Interviewer: The target is antibiotic biosynthesis monooxygenase from the Terrabacteria group.

Target sequence: MSEITVVATIHPKPGHADALIREMQANAANVHNEPGCLHYTYHRGIDDPDAIVVIERWASEAALQDHAAAPHMAAFSARAQEHRDAPADVVRYEMVPIDGDPAKSHF

Starting nanobody, numbered sequentially along the chain: DVQLVESGGGLVQAGGSLGLSCAASGTISDFNVMGWYRQAPGKQREMVATSTAFGTAFYADSAKGRFTISRDNAKNTVYLQMNSLKPEDTAVYYCNYRDARESWGGPEYWGQGTQVTVSS

Predicted starting complex, target first:
């Protein structure tokens, strides 16, 4: 099983972080309905409200590719483009197993 | 760094069929989306069908049930079989390749287009 964790760092234009987050929130249900989506959350910096991170878990590499190709992601990307300075920084991880409380070892 | 060569366009009678083909060359990612867009005179370019490298296909409503996209990854080639063609399918059809490692967009490449004309 090759589950993939993704951390995407988002780069809003100055003054656009609120608008970008609203677009992200409007698309969230579409992403959660993707069969391979195991986790998809948005995070805003406590000390820097322009710091935005998306934390994701996908069932497989194929599921992540399906996500990237989904029509709702294309539509979202078109709406988000005016609010972004640069492409997201996307890094993919595999979760390192921990011998411990299952509720605290997995998200 | 990606070049796309389309083929298969032409003139066909309403109700007929055409097959389009697009071969990609250059620096090909194993995490990509290939597909077909079209643009009719006076209209904006629209998605027709796309396919992931793993074979998942997405279709515009106008294409569902009539068009089939498929891929041969060994040849980096995508195909569009168009059946039951209608005059409103008349357009220039463009092959598209997108590096999909970033799901919010990524490097995109376009072919030069192939004309499909459906006569009544």
């Amino acid at each position: 099983m090759s589950e993939i964790t993704v951390v995407a760092t988002i780069h809003p234009k100055p003054g656009h972080a609120d608008a970008l987050i609203r677009e992200m929130q409007a698309n969230a249900a579409n992403v959660h309905n993707e069969p391979g989506c195991l986790h998809y959350t948005y995070h805003r910096g406590i000390d820097d409200p322009d710091a935005i991170v998306v934390i994701e878990r996908w069932a497989s590499e194929a599921a992540l590719q399906d996500h990237a190709a989904a029509p709702h992601m294309a539509a979202f990307s078109a709406r988000a483009q005016e609010h972004r300075d640069a492409p997201a920084d996307v890094v993919r991880y595999e979760m390192v197993p921990i011998d411990g409380d299952p509720a605290k070892s997995h998200f | 760094d990606v070049q796309l060569v389309e083929s298969g366009g032409g003139l066909v009678q309403a109700g007929g069929s055409l097959g389009l083909s697009c071969a990609a060359s250059g620096t090909i990612s194993d995490f990509n989306v290939m597909g077909w867009y079209r643009q009719a005179p006076g209209k904006q370019r629209e998605m027709v069908a796309t396919s992931t490298a793993f074979g998942t296909a997405f279709y515009a409503d106008s294409a569902k049930g009539r068009f089939t996209i498929s891929r041969d990854n060994a040849k980096n080639t995508v195909y569009l079989q168009m059946n039951s063609l209608k005059p409103e399918d008349t357009a220039v059809y463009y092959c598209n390749y997108r590096d999909a490692r970033e799901s919010w967009g990524g490097p995109e490449y376009w072919g030069q287009g192939t004309q499909v004309t459906v006569s009544s």

Designer: All structures and outcomes here are computed predictions, not measurements.

Interviewer: In the first trial, do F to W at position 54, F to L at position 58 and E to A at position 102 improve binding?

Designer: No, predicted binding is far worse, so the starting design stays. There, the binder's F54 lies against target E61, A62 and Q65, and F58 covers A69, A70 and P71. Its E102 forms a salt bridge with target R84. The variant has no reliable pose, so I can't tell which replacement matters.

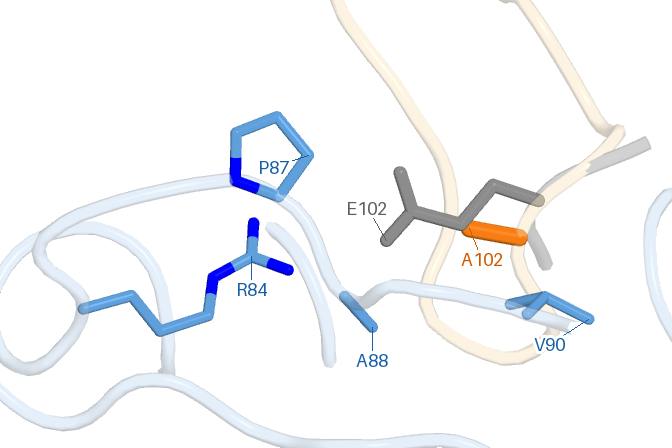
E to A at position 102 near target R84, P87, A88 and V90, with the old side chain gray, the new one orange and target residues blue. The close-ups each come from a single predicted structure, whose polar contacts are dashed; a bond that most other predictions lack is treated as absent in the text.

Interviewer: Would E to G at position 102, P to E at position 107 and E to D at position 108 make the binder better?

Designer: Probably not; it looks worse, and its placement is uncertain. Glycine cannot keep the salt bridge to target R84. The other CDR3 positions had no steady target contact, but removing proline could loosen the loop.

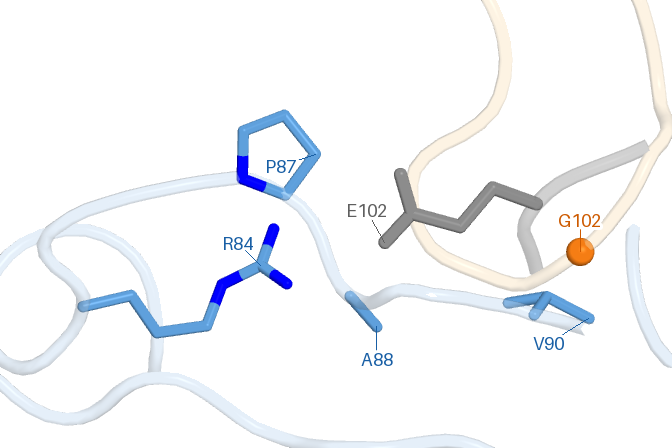
E to G at position 102, laid onto the earlier pose near target R84, P87, A88 and V90.

Interviewer: How do you rate F to Y at position 54 with A to F at position 100 for affinity?

Designer: Strongly positive, most likely, making this the best design so far. The binder's Y54 keeps the old contacts with target E61, A62 and Q65. In CDR3, F100 rests against target A68, which alanine only grazed. Extra nonpolar contact may help, though the replacements share the credit. The gain comes despite losing the salt bridge to target R84.

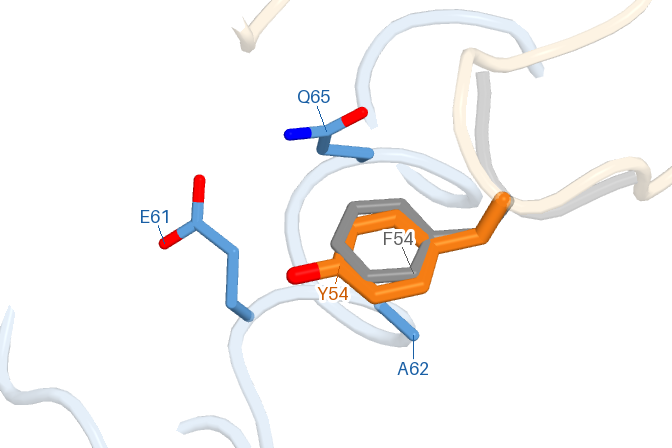
F to Y at position 54 beside target E61, A62 and Q65.

Interviewer: Should T to N at position 52, F to Y at position 58 and F to G at position 100 count as a gain-of-binding variant?

Designer: No, it is predicted to lose much of its binding, with no dependable pose. The binder's T52 sat against target Q65, while its rings at 58 and 100 covered small nonpolar side chains. Glycine removes one ring entirely, a plausible cost.

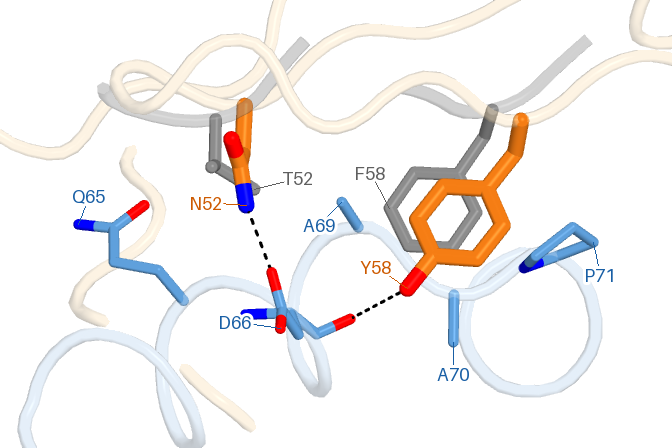
F to Y at position 58 and T to N at position 52 near target Q65, D66, A69 and P71.

Interviewer: Does F to N at position 31, with T to N at position 52, strengthen binding?

Designer: No, modelled binding drops sharply. In CDR1, F31 nestled against target L64, Q65 and A68, whereas the smaller, polar asparagine only brushes the surface. The binder's N52 gains a hydrogen bond to target D66, but the pose moves and F100 leaves target A68. The new bond apparently cannot offset the lost packing.

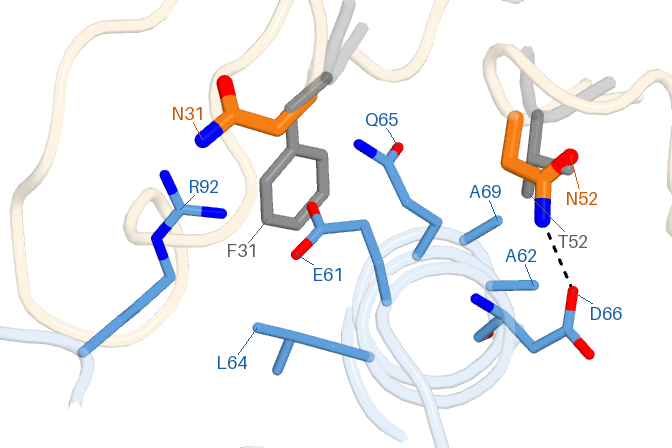
F to N at position 31 and T to N at position 52 near target L64, Q65 and D66.

Interviewer: Would S to F at position 29, T to S at position 56 and E to G at position 102 improve things?

Designer: Probably, yes, and this becomes the best design so far. The binder's S56 keeps the hydrogen bond to target D66, F29 has no steady contact, and position 102 hardly touches the target before or after. The benefit may come from a shifted pose: framework M47 meets target P71, T50 bonds to the backbone of target A69, and F100 now lies on target V90 and R92.

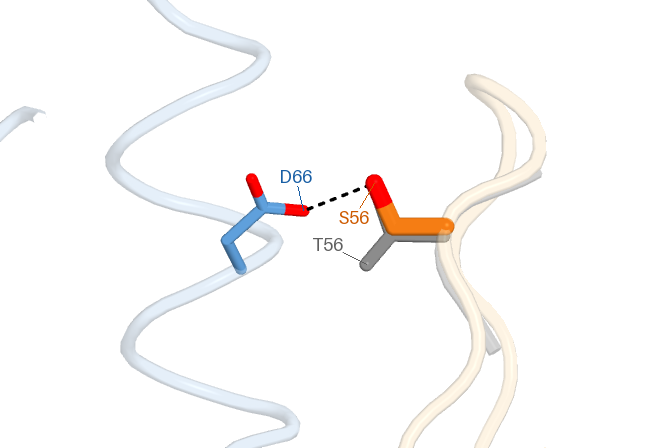
T to S at position 56 beside target D66.

Interviewer: What is your rating for A to E at position 53 with G to K at position 105?

Designer: Strongly negative, most likely, and no trustworthy pose emerges. The binder's A53 bonded through its backbone to target Q65, and G105 skimmed target R84 and P87. Long, charged side chains may crowd these spots, and lysine could repel that arginine.

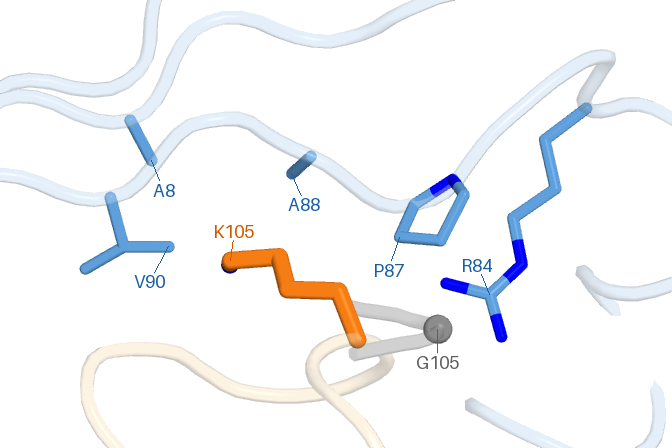
G to K at position 105 near target R84, P87 and A88.

Interviewer: Is F to Y at position 100 with G to N at position 105 a gain-of-binding variant?

Designer: No, predicted binding is about the same, so neither is kept. Tyrosine preserves the ring against target V90 and R92, and asparagine makes fuller contact with target R84 and P87. The binder's W104 gains a hydrogen bond to target E56 while its S103 loses one to target S77, perhaps an even trade.

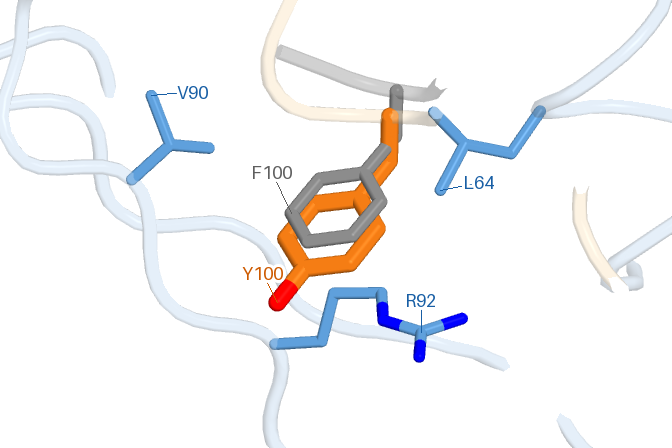
F to Y at position 100 near target L64, V90 and R92.

Interviewer: Do T to R at position 52 and F to G at position 100 help it bind?

Designer: No, computed binding is much worse, without a credible pose. Arginine is far longer than the threonine tucked against target Q65, and glycine leaves no side chain to cover target V90 and R92. Either could be responsible.

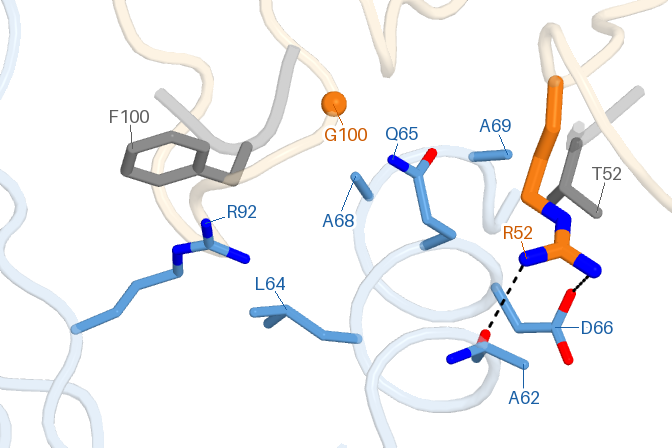
T to R at position 52 and F to G at position 100 near target Q65, A68 and R92.

Interviewer: Would G to P at position 105 and G to A at position 106 be an improvement?

Designer: Probably not; it looks worse. Proline settles against target R84 and P87, but alanine loses glycine's slight touch on P87. Farther away, the binder's M47 leaves target P71 and its T50 leaves target A69. Stiffening CDR3 may change how the rest of the binder sits.

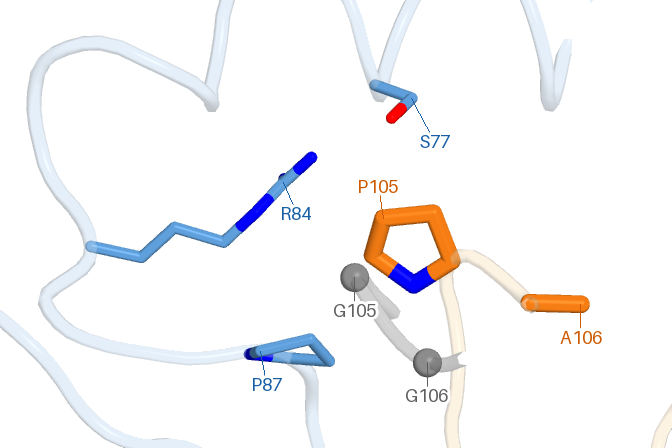
G to P at position 105 and G to A at position 106 near target S77, R84 and P87.

Interviewer: Rate F to H at position 31 with F to L at position 58 for affinity.

Designer: Very negative, most likely, with the pose unresolved. The binder's F31 covered target E61, L64, Q65 and A68, and F58 covered D66, A69 and P71. Histidine is more polar and leucine lacks a flat face, so both may fit this helical surface less well.

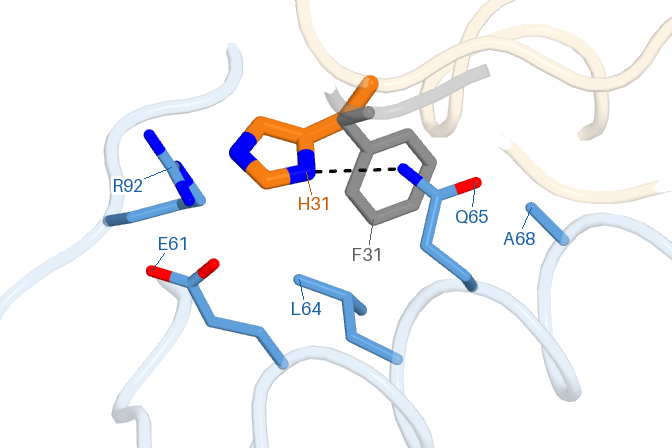
F to H at position 31 near target E61, L64, Q65 and A68.

Interviewer: Should we expect a binding gain from Y to W at position 59 with S to R at position 103?

Designer: No, a large loss is predicted. Position 59 only grazes target P71 with either ring. The binder's S103 had a backbone hydrogen bond to target S77, whereas arginine just brushes target A88, D89 and V90. The pose shifts and binder R98 loses its bond to target A68, suggesting that the loop accommodates the longer side chain poorly.

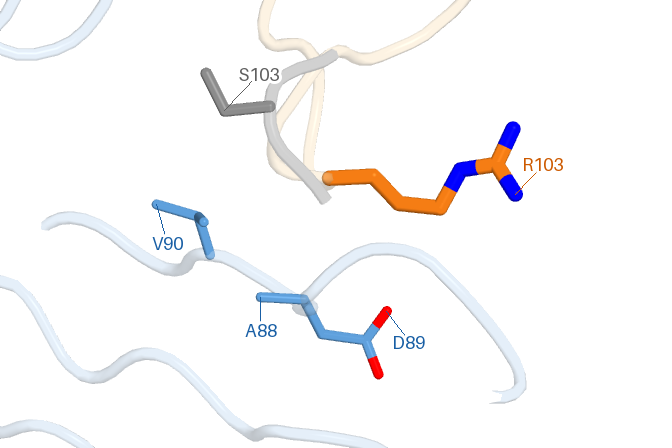
S to R at position 103, with the old binder laid onto the new pose, near target A88, D89 and V90.

Interviewer: Do D to N at position 30, F to L at position 31 and F to D at position 58 raise affinity?

Designer: No, predicted affinity falls steeply, and the pose is uncertain. The binder's D30 made only glancing contact with target E61 and Q65. I suspect the missing rings matter more, and aspartate at 58 would also bring negative charge near target D66.

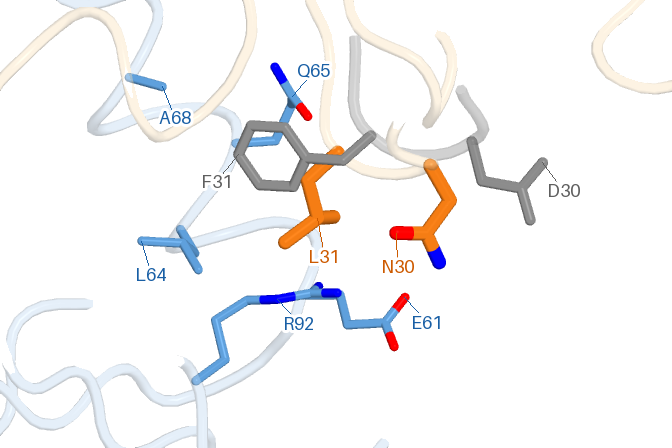
F to L at position 31 and D to N at position 30 near target E61, L64 and Q65.

Interviewer: Would F to H at position 58, Y to M at position 59 and S to Y at position 103 make a better binder?

Designer: Probably not; it looks far worse. The binder's Y103 adds packing against target A68, M73 and S77, plus hydrogen bonds. But H58 keeps only target A69, giving up D66 and P71, and M59 loses its light touch on P71. The CDR2 losses may outweigh the CDR3 gains.

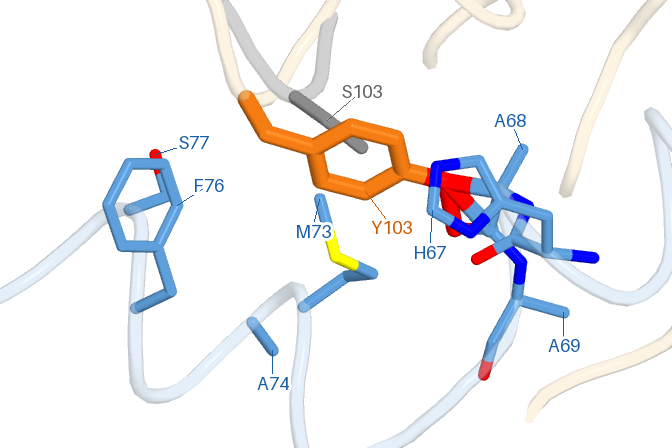
S to Y at position 103 near target A68, M73 and S77.

Interviewer: How would you rate R to K at position 98 with P to V at position 107?

Designer: Positive, most likely, so this becomes the best design so far. Lysine keeps arginine's positive charge and its hydrogen bond to the backbone of target A68. Position 107 has no steady target contact either way. The contacts don't explain the gain.

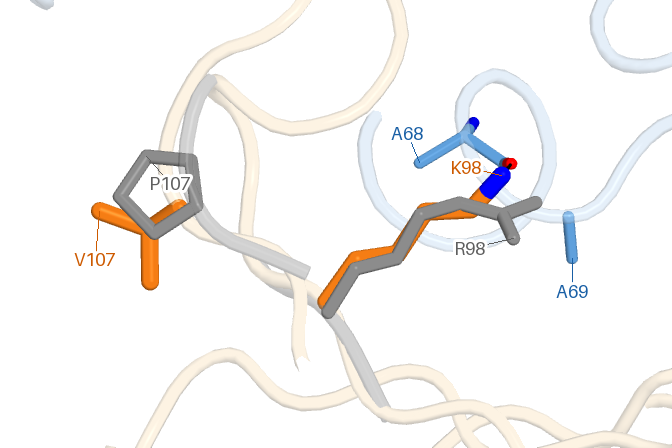
R to K at position 98 and P to V at position 107 near target A68 and A69.

Interviewer: Does K to R at position 98 with G to L at position 105 count as a gain-of-binding variant?

Designer: No, it loses heavily in the prediction. Arginine still bonds to target A68, and leucine only skims target P87. However, the binder's F100 and R101 come off target V90, and its F31 leaves target A68. Leucine may distort the loop, but its effect can't be separated from the return to arginine.

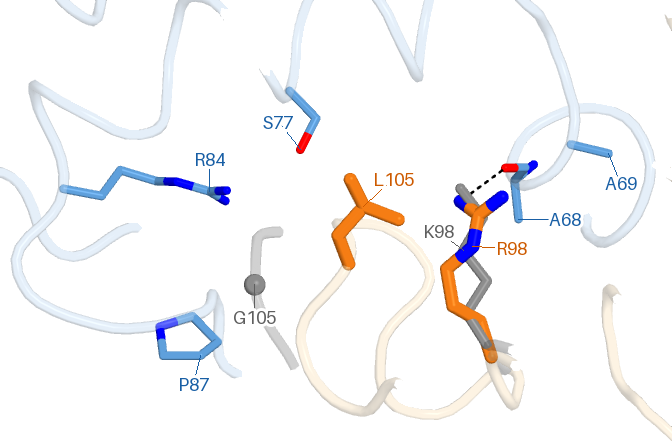
G to L at position 105 and K to R at position 98 near target A68, R84 and P87.

Interviewer: Do F to Y at position 58 and F to A at position 100 tighten binding?

Designer: No, modelled binding is far weaker. Tyrosine keeps the packing on target D66, A69 and P71 and adds a hydrogen bond to D66. Alanine, though, gives up target V90 and R92, and the binder's F31 loses target L64, Q65 and A68. I infer that the ring at 100 also helps seat CDR1.

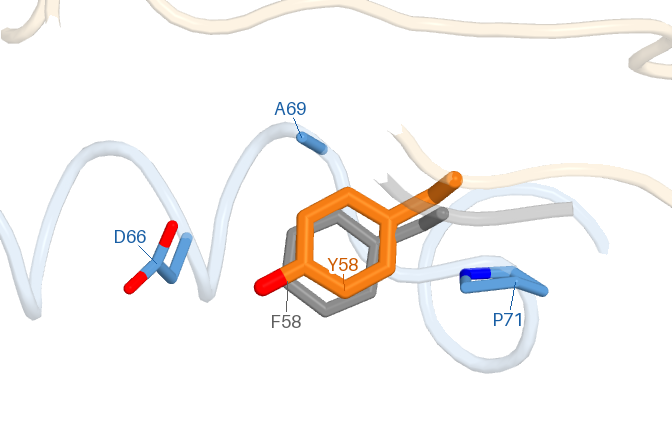
F to Y at position 58 beside target D66, A69 and P71.

Interviewer: Would V to F at position 33 with G to D at position 105 improve the binder?

Designer: Probably not; it looks much worse. Phenylalanine adds target A68 to valine's contacts with Q65 and A69, and aspartate rests on target P87. The pose moves, giving binder D30 a salt bridge to target R92 but pulling binder M47 off target P71 and A74. The larger ring may wedge the surfaces apart.

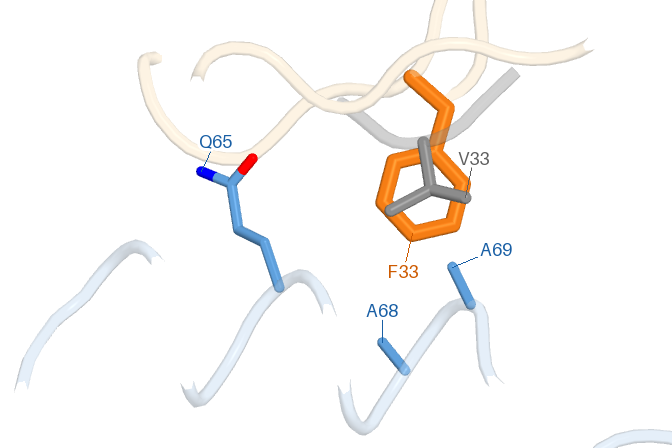
V to F at position 33 beside target Q65, A68 and A69.

Interviewer: Which design is best overall?

Designer: The one combining F29, Y54, S56, K98, F100, G102 and V107. It is predicted to bind far better than the start, with a confidently modelled interface.

Its sequence: DVQLVESGGGLVQAGGSLGLSCAASGTIFDFNVMGWYRQAPGKQREMVATSTAYGSAFYADSAKGRFTISRDNAKNTVYLQMNSLKPEDTAVYYCNYKDFRGSWGGVEYWGQGTQVTVSS

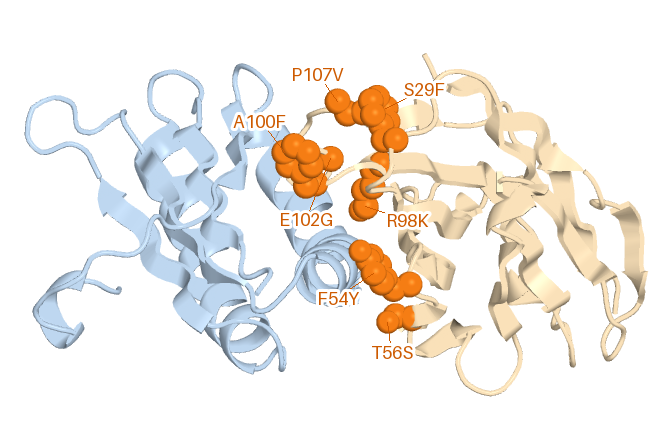
The whole final complex, with the target pale blue, the binder pale orange and side chains that differ from the start as orange spheres.

Interviewer: What does this target want from a binder?

Designer: The predictions favor aromatic cover along the target's helical surface from E61 to P71, supplied by binder F31, Y54 and F58. Compact V33 and T52 fit alongside, while binder T50, S56 and K98 hydrogen-bond to target A69, D66 and A68, respectively. Position 100 favors a ring against target V90 and R92. Binder W104, never replaced, fills a nonpolar site including target I10, M24, V54 and F76.

The predictions argue against replacing F31 or F58, shrinking position 100, or adding bulk at 33, 52 or 103. At 105, glycine is the safest choice, and asparagine looks tolerable. These lessons are inferences from combined replacements, but an added hydrogen bond or salt bridge repeatedly fails to make up for packing lost elsewhere.